Q: The target is arsenate reductase ArsC from Kocuria: MTEQKTDLQNPRVLRQVSEHLADRYAGVFFPELVERCVAESYAGLARQARIPTYLAPMALHGAADRLRALAREQRRPVCQVLFVDDHDTGPAAVAAALLAEHARAAVVARSAGISPGTTLDQHAVRLLAEHGADPAAATPKPLTDPILAAADWVIVLGTHELGPIEEGTHCQSWPAQDLLGTAQDTDGGTGVTAELETRVQALWLEITAGAGSEPVREQA

The starting design is a 64-residue minibinder: SKRKELMSLMFDTMDEDMDIILKELAKGGFDEKNPTEAEDEFLDSYFEDFYEFWEKKFEELDNQ

Predicted structure:
Amino acid sequence: MTEQKTDLQNPRVLRQVSEHLADRYAGVFFPELVERCVAESYAGLARQARIPTYLAPMALHGAADRLRALAREQRRPVCQVLFVDDHDTGPAAVAAALLAEHARAAVVARSAGISPGTTLDQHAVRLLAEHGADPAAATPKPLTDPILAAADWVIVLGTHELGPIEEGTHCQSWPAQDLLGTAQDTDGGTGVTAELETRVQALWLEITAGAGSEPVREQA
Amino acid sequence: SKRKELMSLMFDTMDEDMDIILKELAKGGFDEKNPTEAEDEFLDSYFEDFYEFWEKKFEELDNQ
């Protein structure tokens, strides 16, 4: 059983560092990549004769720096669209799946929550499966600086204020109410609301029009 | 949980503080694999204080 209290100077801190970064980059990098970055950063430093107090902080920063750089490189080859809502347990995840269905390989669609929930809503699980997304891969994820930095388009479901956004990133806010509709397929035969479908289609049209008329913002 | 949130804040602060420190040390040619004695002492002292501060925060949370 993992101990709940942490001695901040013991070796378990590195596991906690890896978990922190894996959570931060959820939806951007697989946890195994994050763990490898932390392990490699730590191994290079740990070859010293003694273990300084700053070893874990330095390993954290080295891994975070590398992950930030990798996240920025992902942005260039494929248009990346990020949907943000409160918990990433339903509407944002479903919106991302719908966009990916329309756009296929032309975009990478992701979702994130301001205060991520533990699990997807049951209705969202069914909708994700119906639209070709693996619900196990759509685990609720926090909105983090790296996932935000990777995005070419950020769509906020509601009125949330985001942190600093790079110049050239497209941002929209969509009304948050009733985007997923009811759980019963017999209530008019729809799995999502007409509003959500209309907005996703309009967004896709904007993305295709923008790709032909304005250059992609260069990384600094 | 409140404990996970505090842990996340600590690690975010740790990363931010280290970024600032390393950028300043880089002006003097800092090599993280071979720090000078002065660089090593500064970093050790800074993070000893860092850990003391955050351990107190965790103790305060655990006592609520």

How does it sit?

A: Every structure and binding outcome here is computed, not measured. The binder's first helix lays F11, M14 and M18 across a target surface that includes V17, H20, P57 and L60. A loop passes target L45 and M58, and the second helix runs along target R50, T53 and Y54.

Q: Binder F58, in the second helix, has no steady target contact. Does F to Y at position 58 make binding tighter or looser?

A: Neither; predicted binding is about the same. Tyrosine finds no lasting partner either, so the start remains the running best.

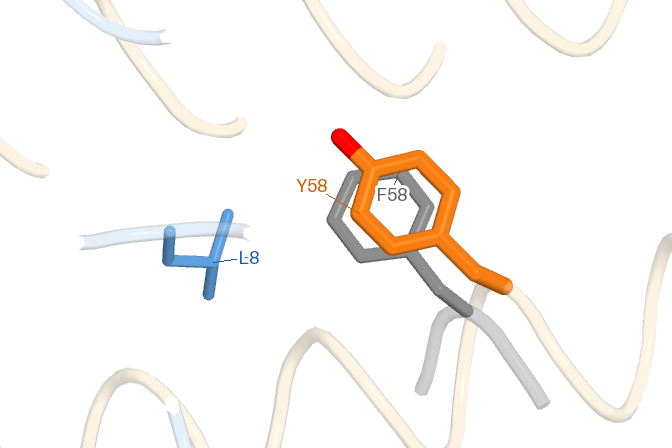
F to Y at position 58 near target L8, with the old side chain gray, the new one orange and target residues blue. Here and below, any dashes link polar atoms that lie close in one sampled model; a bond that most other predictions lack is treated as absent in the text.

Q: In the first helix, D15 touches target L60 and H61 and forms a salt bridge with R68. Is D to Y at position 15 stronger, weaker or unchanged?

A: Unchanged in the prediction, so it is not kept. Tyrosine lies against target H61 and A64 and hydrogen-bonds to D65 and R68, perhaps just offsetting the lost salt bridge.

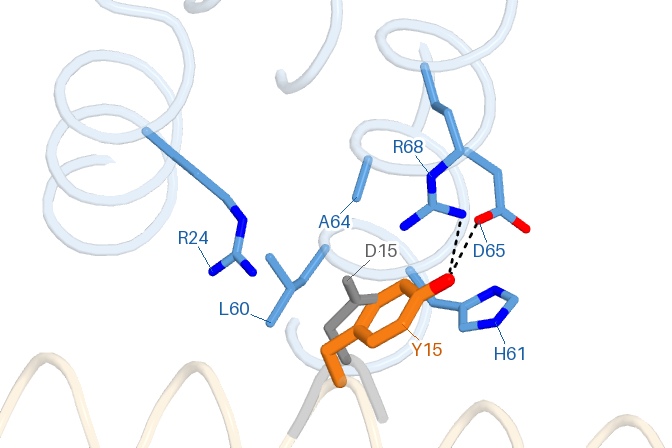
D to Y at position 15, with target H61, A64, D65 and R68.

Q: Nearby, F11 nestles among target Q16, V17, H20 and L60. Is F to Q at position 11 likely to reinforce the interaction?

A: No, it is predicted to undermine it severely. The variant has no reliable placement on the target, suggesting that a polar amide cannot replace the large hydrophobic ring.

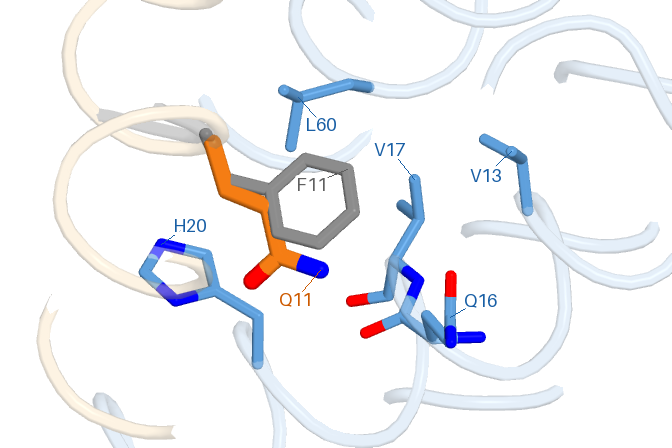
F to Q at position 11, overlaid on the earlier pose, with target Q16, V17, H20 and L60.

Q: Loop residue K33 grazes target G44 and Q48. Does K to Y at position 33 tighten or loosen binding?

A: It tightens predicted binding, and this variant becomes the running best. Tyrosine rests on target G44 and L45, plausibly because glycine leaves room for a flat ring against the helix. The pose shifts, with binder D15 gaining a salt bridge to target R24 and binder D44 losing one to target R50.

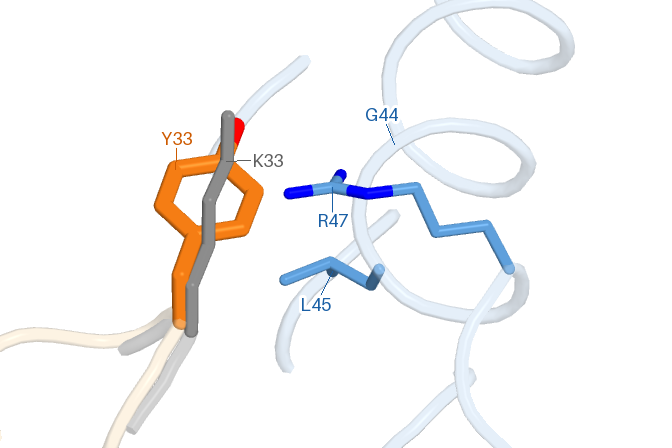
K to Y at position 33 in the new pose, with target G44, L45 and R47.

Q: In the second helix, L43 leans on target Y54. Where does L to P at position 43 fall: stronger, weaker or no change?

A: No predicted change, and leucine stays. Proline only brushes target Y54 and usually strains a helix, but the pose shifts, and new contacts with target H61 and L45 may compensate.

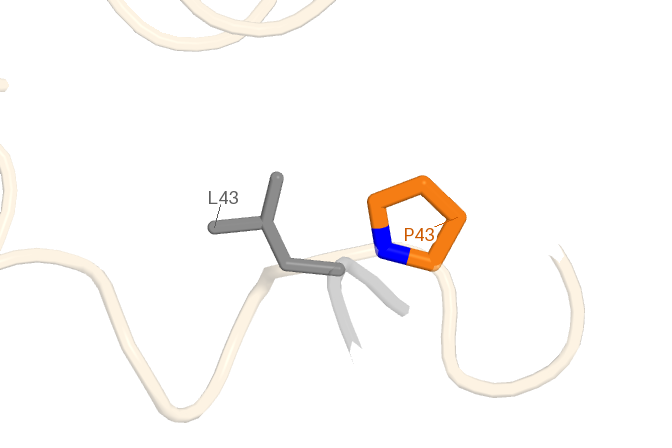
L to P at position 43 in the new pose, with no target residue near enough to draw.

Q: Loop residue F30 contacts target M58. Would F to M at position 30 reinforce the interaction?

A: No, it is expected to leave it as is. Methionine makes no steady contact, so the ring's contribution seems dispensable.

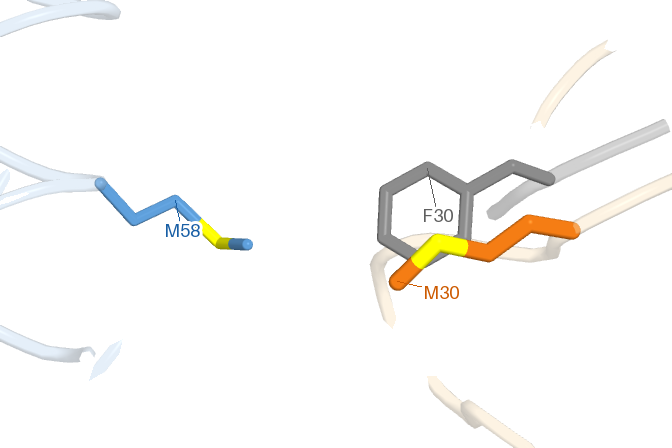
F to M at position 30, with target M58.

Q: Consider F to L at position 30 together with E to K at position 55. The former residue meets target M58, while the latter, in the second helix, skims the target's N-terminal stretch. Tighter or looser?

A: Neither, as modelled, so both are set aside. In a shifted pose, leucine reaches target G62 and lysine has no steady partner. Small gains and losses may cancel.

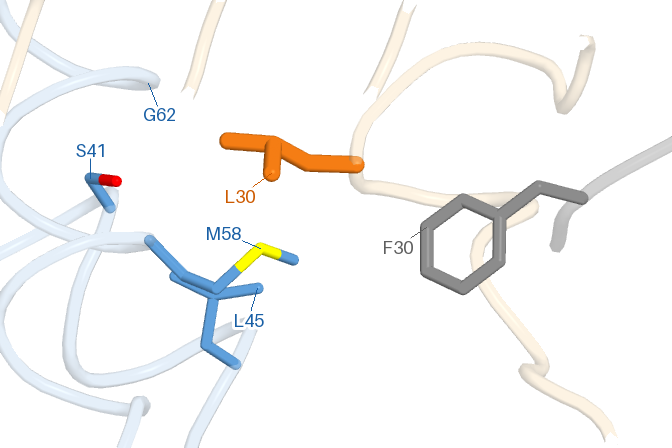
F to L at position 30 in the new pose, with target S41, L45, M58 and G62.

Q: Loop residue E32 touches target L45 and M58, and second-helix D40 touches and hydrogen-bonds to target Y54. How would you class E to K at position 32 combined with D to E at position 40?

A: As a much stronger predicted binder, and the new running best. K32 keeps the same neighbours. E40 retains target Y54, adding a salt bridge to R50 and hydrogen bonds to the R50 and I51 backbone. The pose shifts, and binder P35 and E37 also engage target R50. Glutamate's extra reach is a plausible cause, though this variant cannot separate the two substitutions.

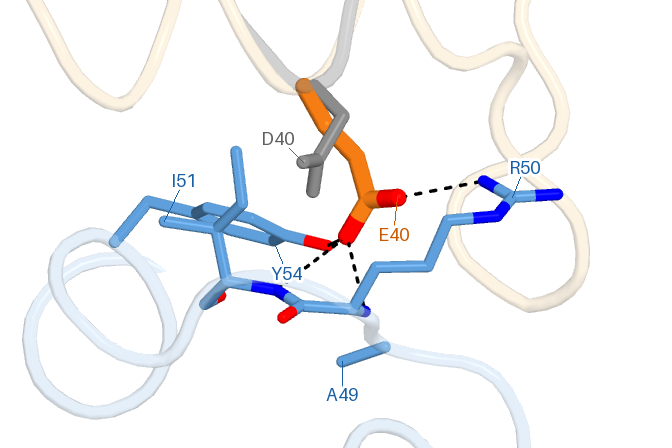
D to E at position 40 in the new pose, with target A49, R50, I51 and Y54.

Q: One helical turn along, D44 touches target I51 and hydrogen-bonds to T53. Is D to A at position 44 likely to strengthen the interaction?

A: No, predicted binding holds level, and aspartate stays. Alanine keeps only target I51, suggesting that the hydrogen bond adds little.

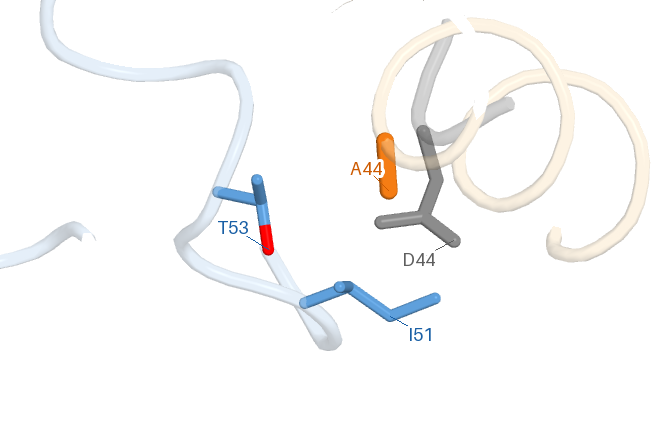
D to A at position 44, with target I51 and T53.

Q: Binder D15 still meets target L60, H61 and R68. On the present running best, does D to Y at position 15 bind more tightly or more loosely?

A: More tightly, by prediction, and it is carried forward. Tyrosine covers target H61 and A64 and hydrogen-bonds to D65. A neutral ring may suit that acidic neighbour, but the contacts do not explain why the substitution helps now and not earlier.

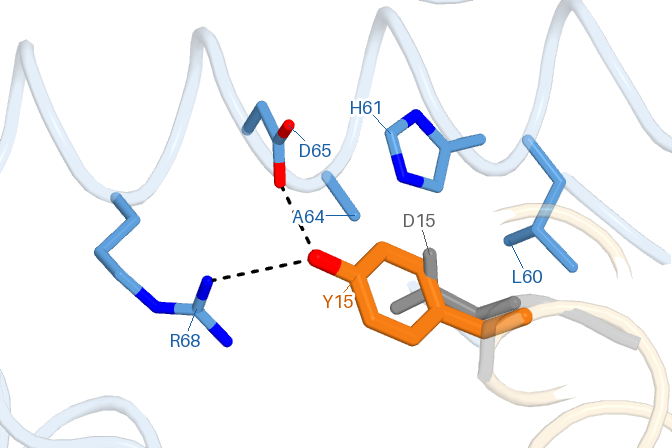
D to Y at position 15, with target L60, H61, A64, D65 and R68.

Q: With Y15 in place, binder D44 still contacts target I51 and T53. Is D to A at position 44 stronger, weaker or unchanged?

A: Again unchanged in the model, and not adopted. Alanine retains target I51, while binder E48 and Y51 settle against target T53, possibly filling in.

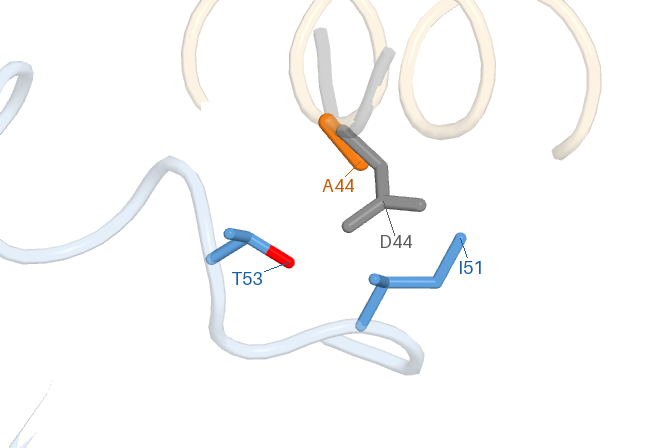
D to A at position 44, beside target I51 and T53.

Q: Binder E55 lightly brushes target K5, T6 and D7. Would E to A at position 55 reinforce binding?

A: No, computed binding stays much the same. Alanine touches target Q4, but this edge of the interface probably contributes little.

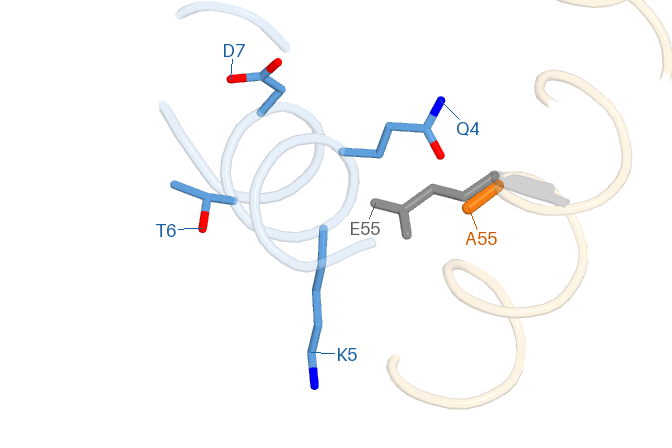
E to A at position 55, with target Q4, K5, T6 and D7.

Q: Binder F11 remains among target Q16, V17, H20 and L60. Is F to Y at position 11 tighter or looser?

A: Looser, the prediction says. Tyrosine keeps those neighbours and even hydrogen-bonds to target Q16. Its hydroxyl may cost more to shield from water than that bond repays, which would fit glutamine's poor showing here.

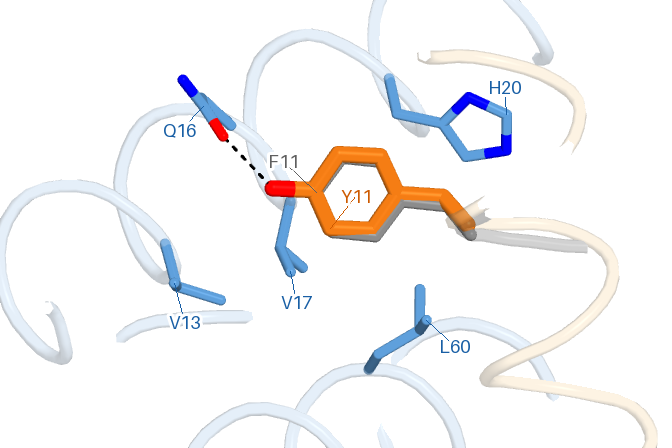
F to Y at position 11, with target Q16, V17, H20 and L60.

Q: Binder E40 engages target A49, R50, I51 and Y54. Does E to T at position 40 count as stronger, weaker or no change?

A: Far weaker, as predicted. Threonine scarcely reaches target Y54, and binder P35 and E37 lose target R50. A short, uncharged side chain apparently cannot hold this target loop.

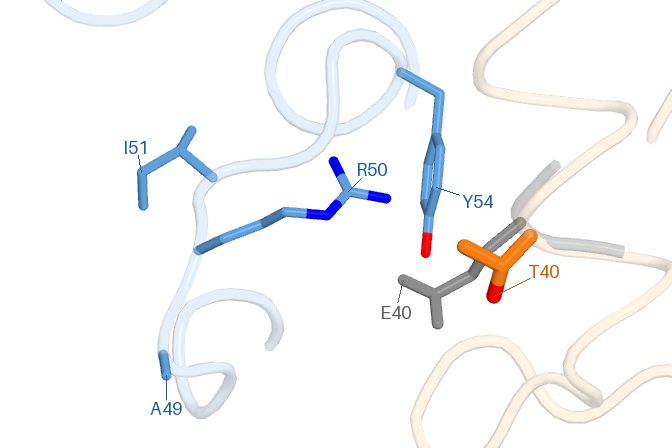
E to T at position 40, with target A49, R50, I51 and Y54.

Q: In the second helix, E48 makes glancing contact with target T53. Is E to Q at position 48 likely to reinforce the interaction?

A: No, the model leaves it as is. Glutamine only skims target Q4 and T53, so the charge here seems unimportant.

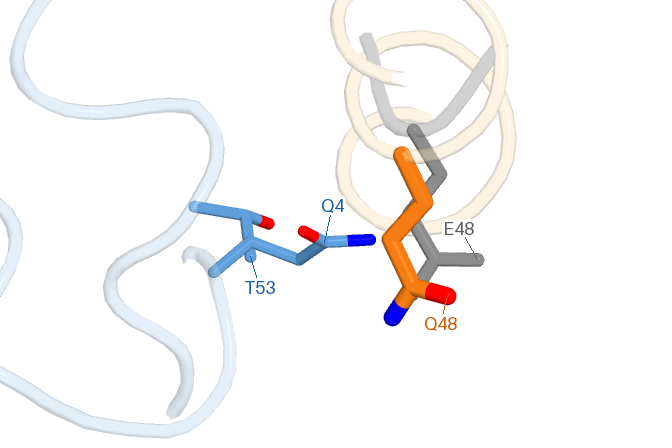
E to Q at position 48, with target Q4 and T53.

Q: A turn further on, binder Y51 sits loosely by target L8, V13, T53, A56 and P57. Does Y to W at position 51 tighten or loosen binding?

A: Neither; it is predicted to bind about as well, and tyrosine stays. Tryptophan presses against target V13 and P57 and hydrogen-bonds to the T53 backbone. The contacts do not explain the lack of gain.

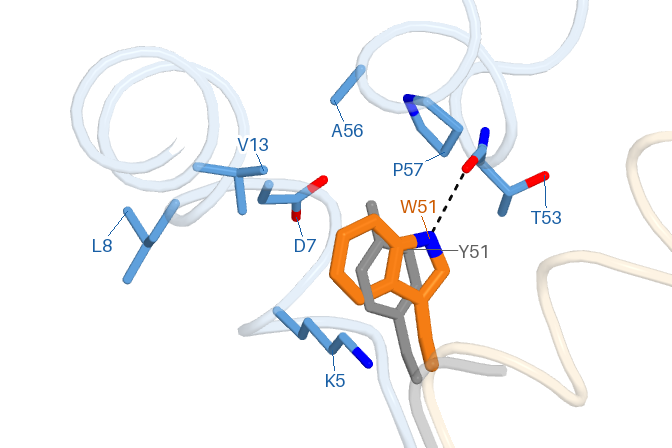
Y to W at position 51, with target L8, V13, T53 and P57.

Q: Binder E40 bonds to target R50, I51 and Y54. Is E to M at position 40 stronger, weaker or unchanged?

A: Much weaker in the prediction. Methionine keeps only target Y54, and a salt bridge from binder D44 to target R50 does not rescue it. Length alone seems insufficient without a carboxylate to pair with arginine and accept backbone hydrogen bonds.

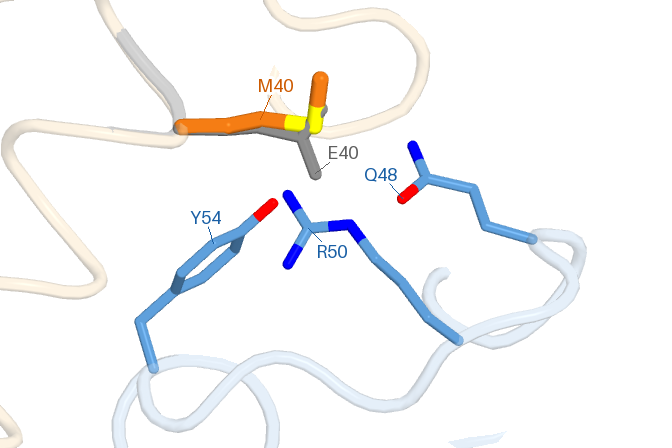
E to M at position 40 in the new pose, with target Q48, R50 and Y54.

Q: Which design is best overall?

A: The one carrying D to Y at position 15, E to K at position 32, K to Y at position 33 and D to E at position 40. Its interface is confidently modelled, and it is predicted to bind far better than the start: SKRKELMSLMFDTMYEDMDIILKELAKGGFDKYNPTEAEEEFLDSYFEDFYEFWEKKFEELDNQ

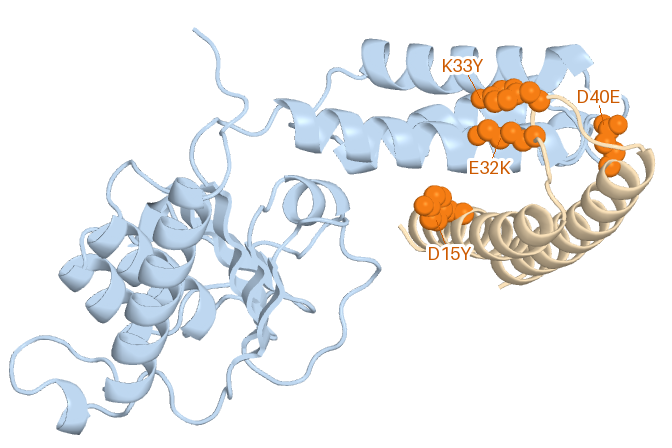
The final complex, with the target pale blue, the binder pale orange and the changed side chains as orange spheres.

Q: What does this target want from a binder?

A: The predictions favor two anchors: phenylalanine at position 11, against target Q16, V17, H20 and L60, and glutamate at position 40, with the reach and charge for the target's R50 loop. They also favor tyrosine at position 33 over target G44 and L45 and, with the other substitutions present, at position 15 over target H61 and A64. Lysine at position 32 is never assessed alone, and binder M14, M18 and F47 form untested hydrophobic contacts around target P57.

Binder positions 30, 43, 44, 48, 51, 55 and 58 tolerate the substitutions tried without predicted gain. The predictions argue against adding polarity at position 11, even one hydroxyl, and against trading the glutamate at position 40 for a short or uncharged side chain.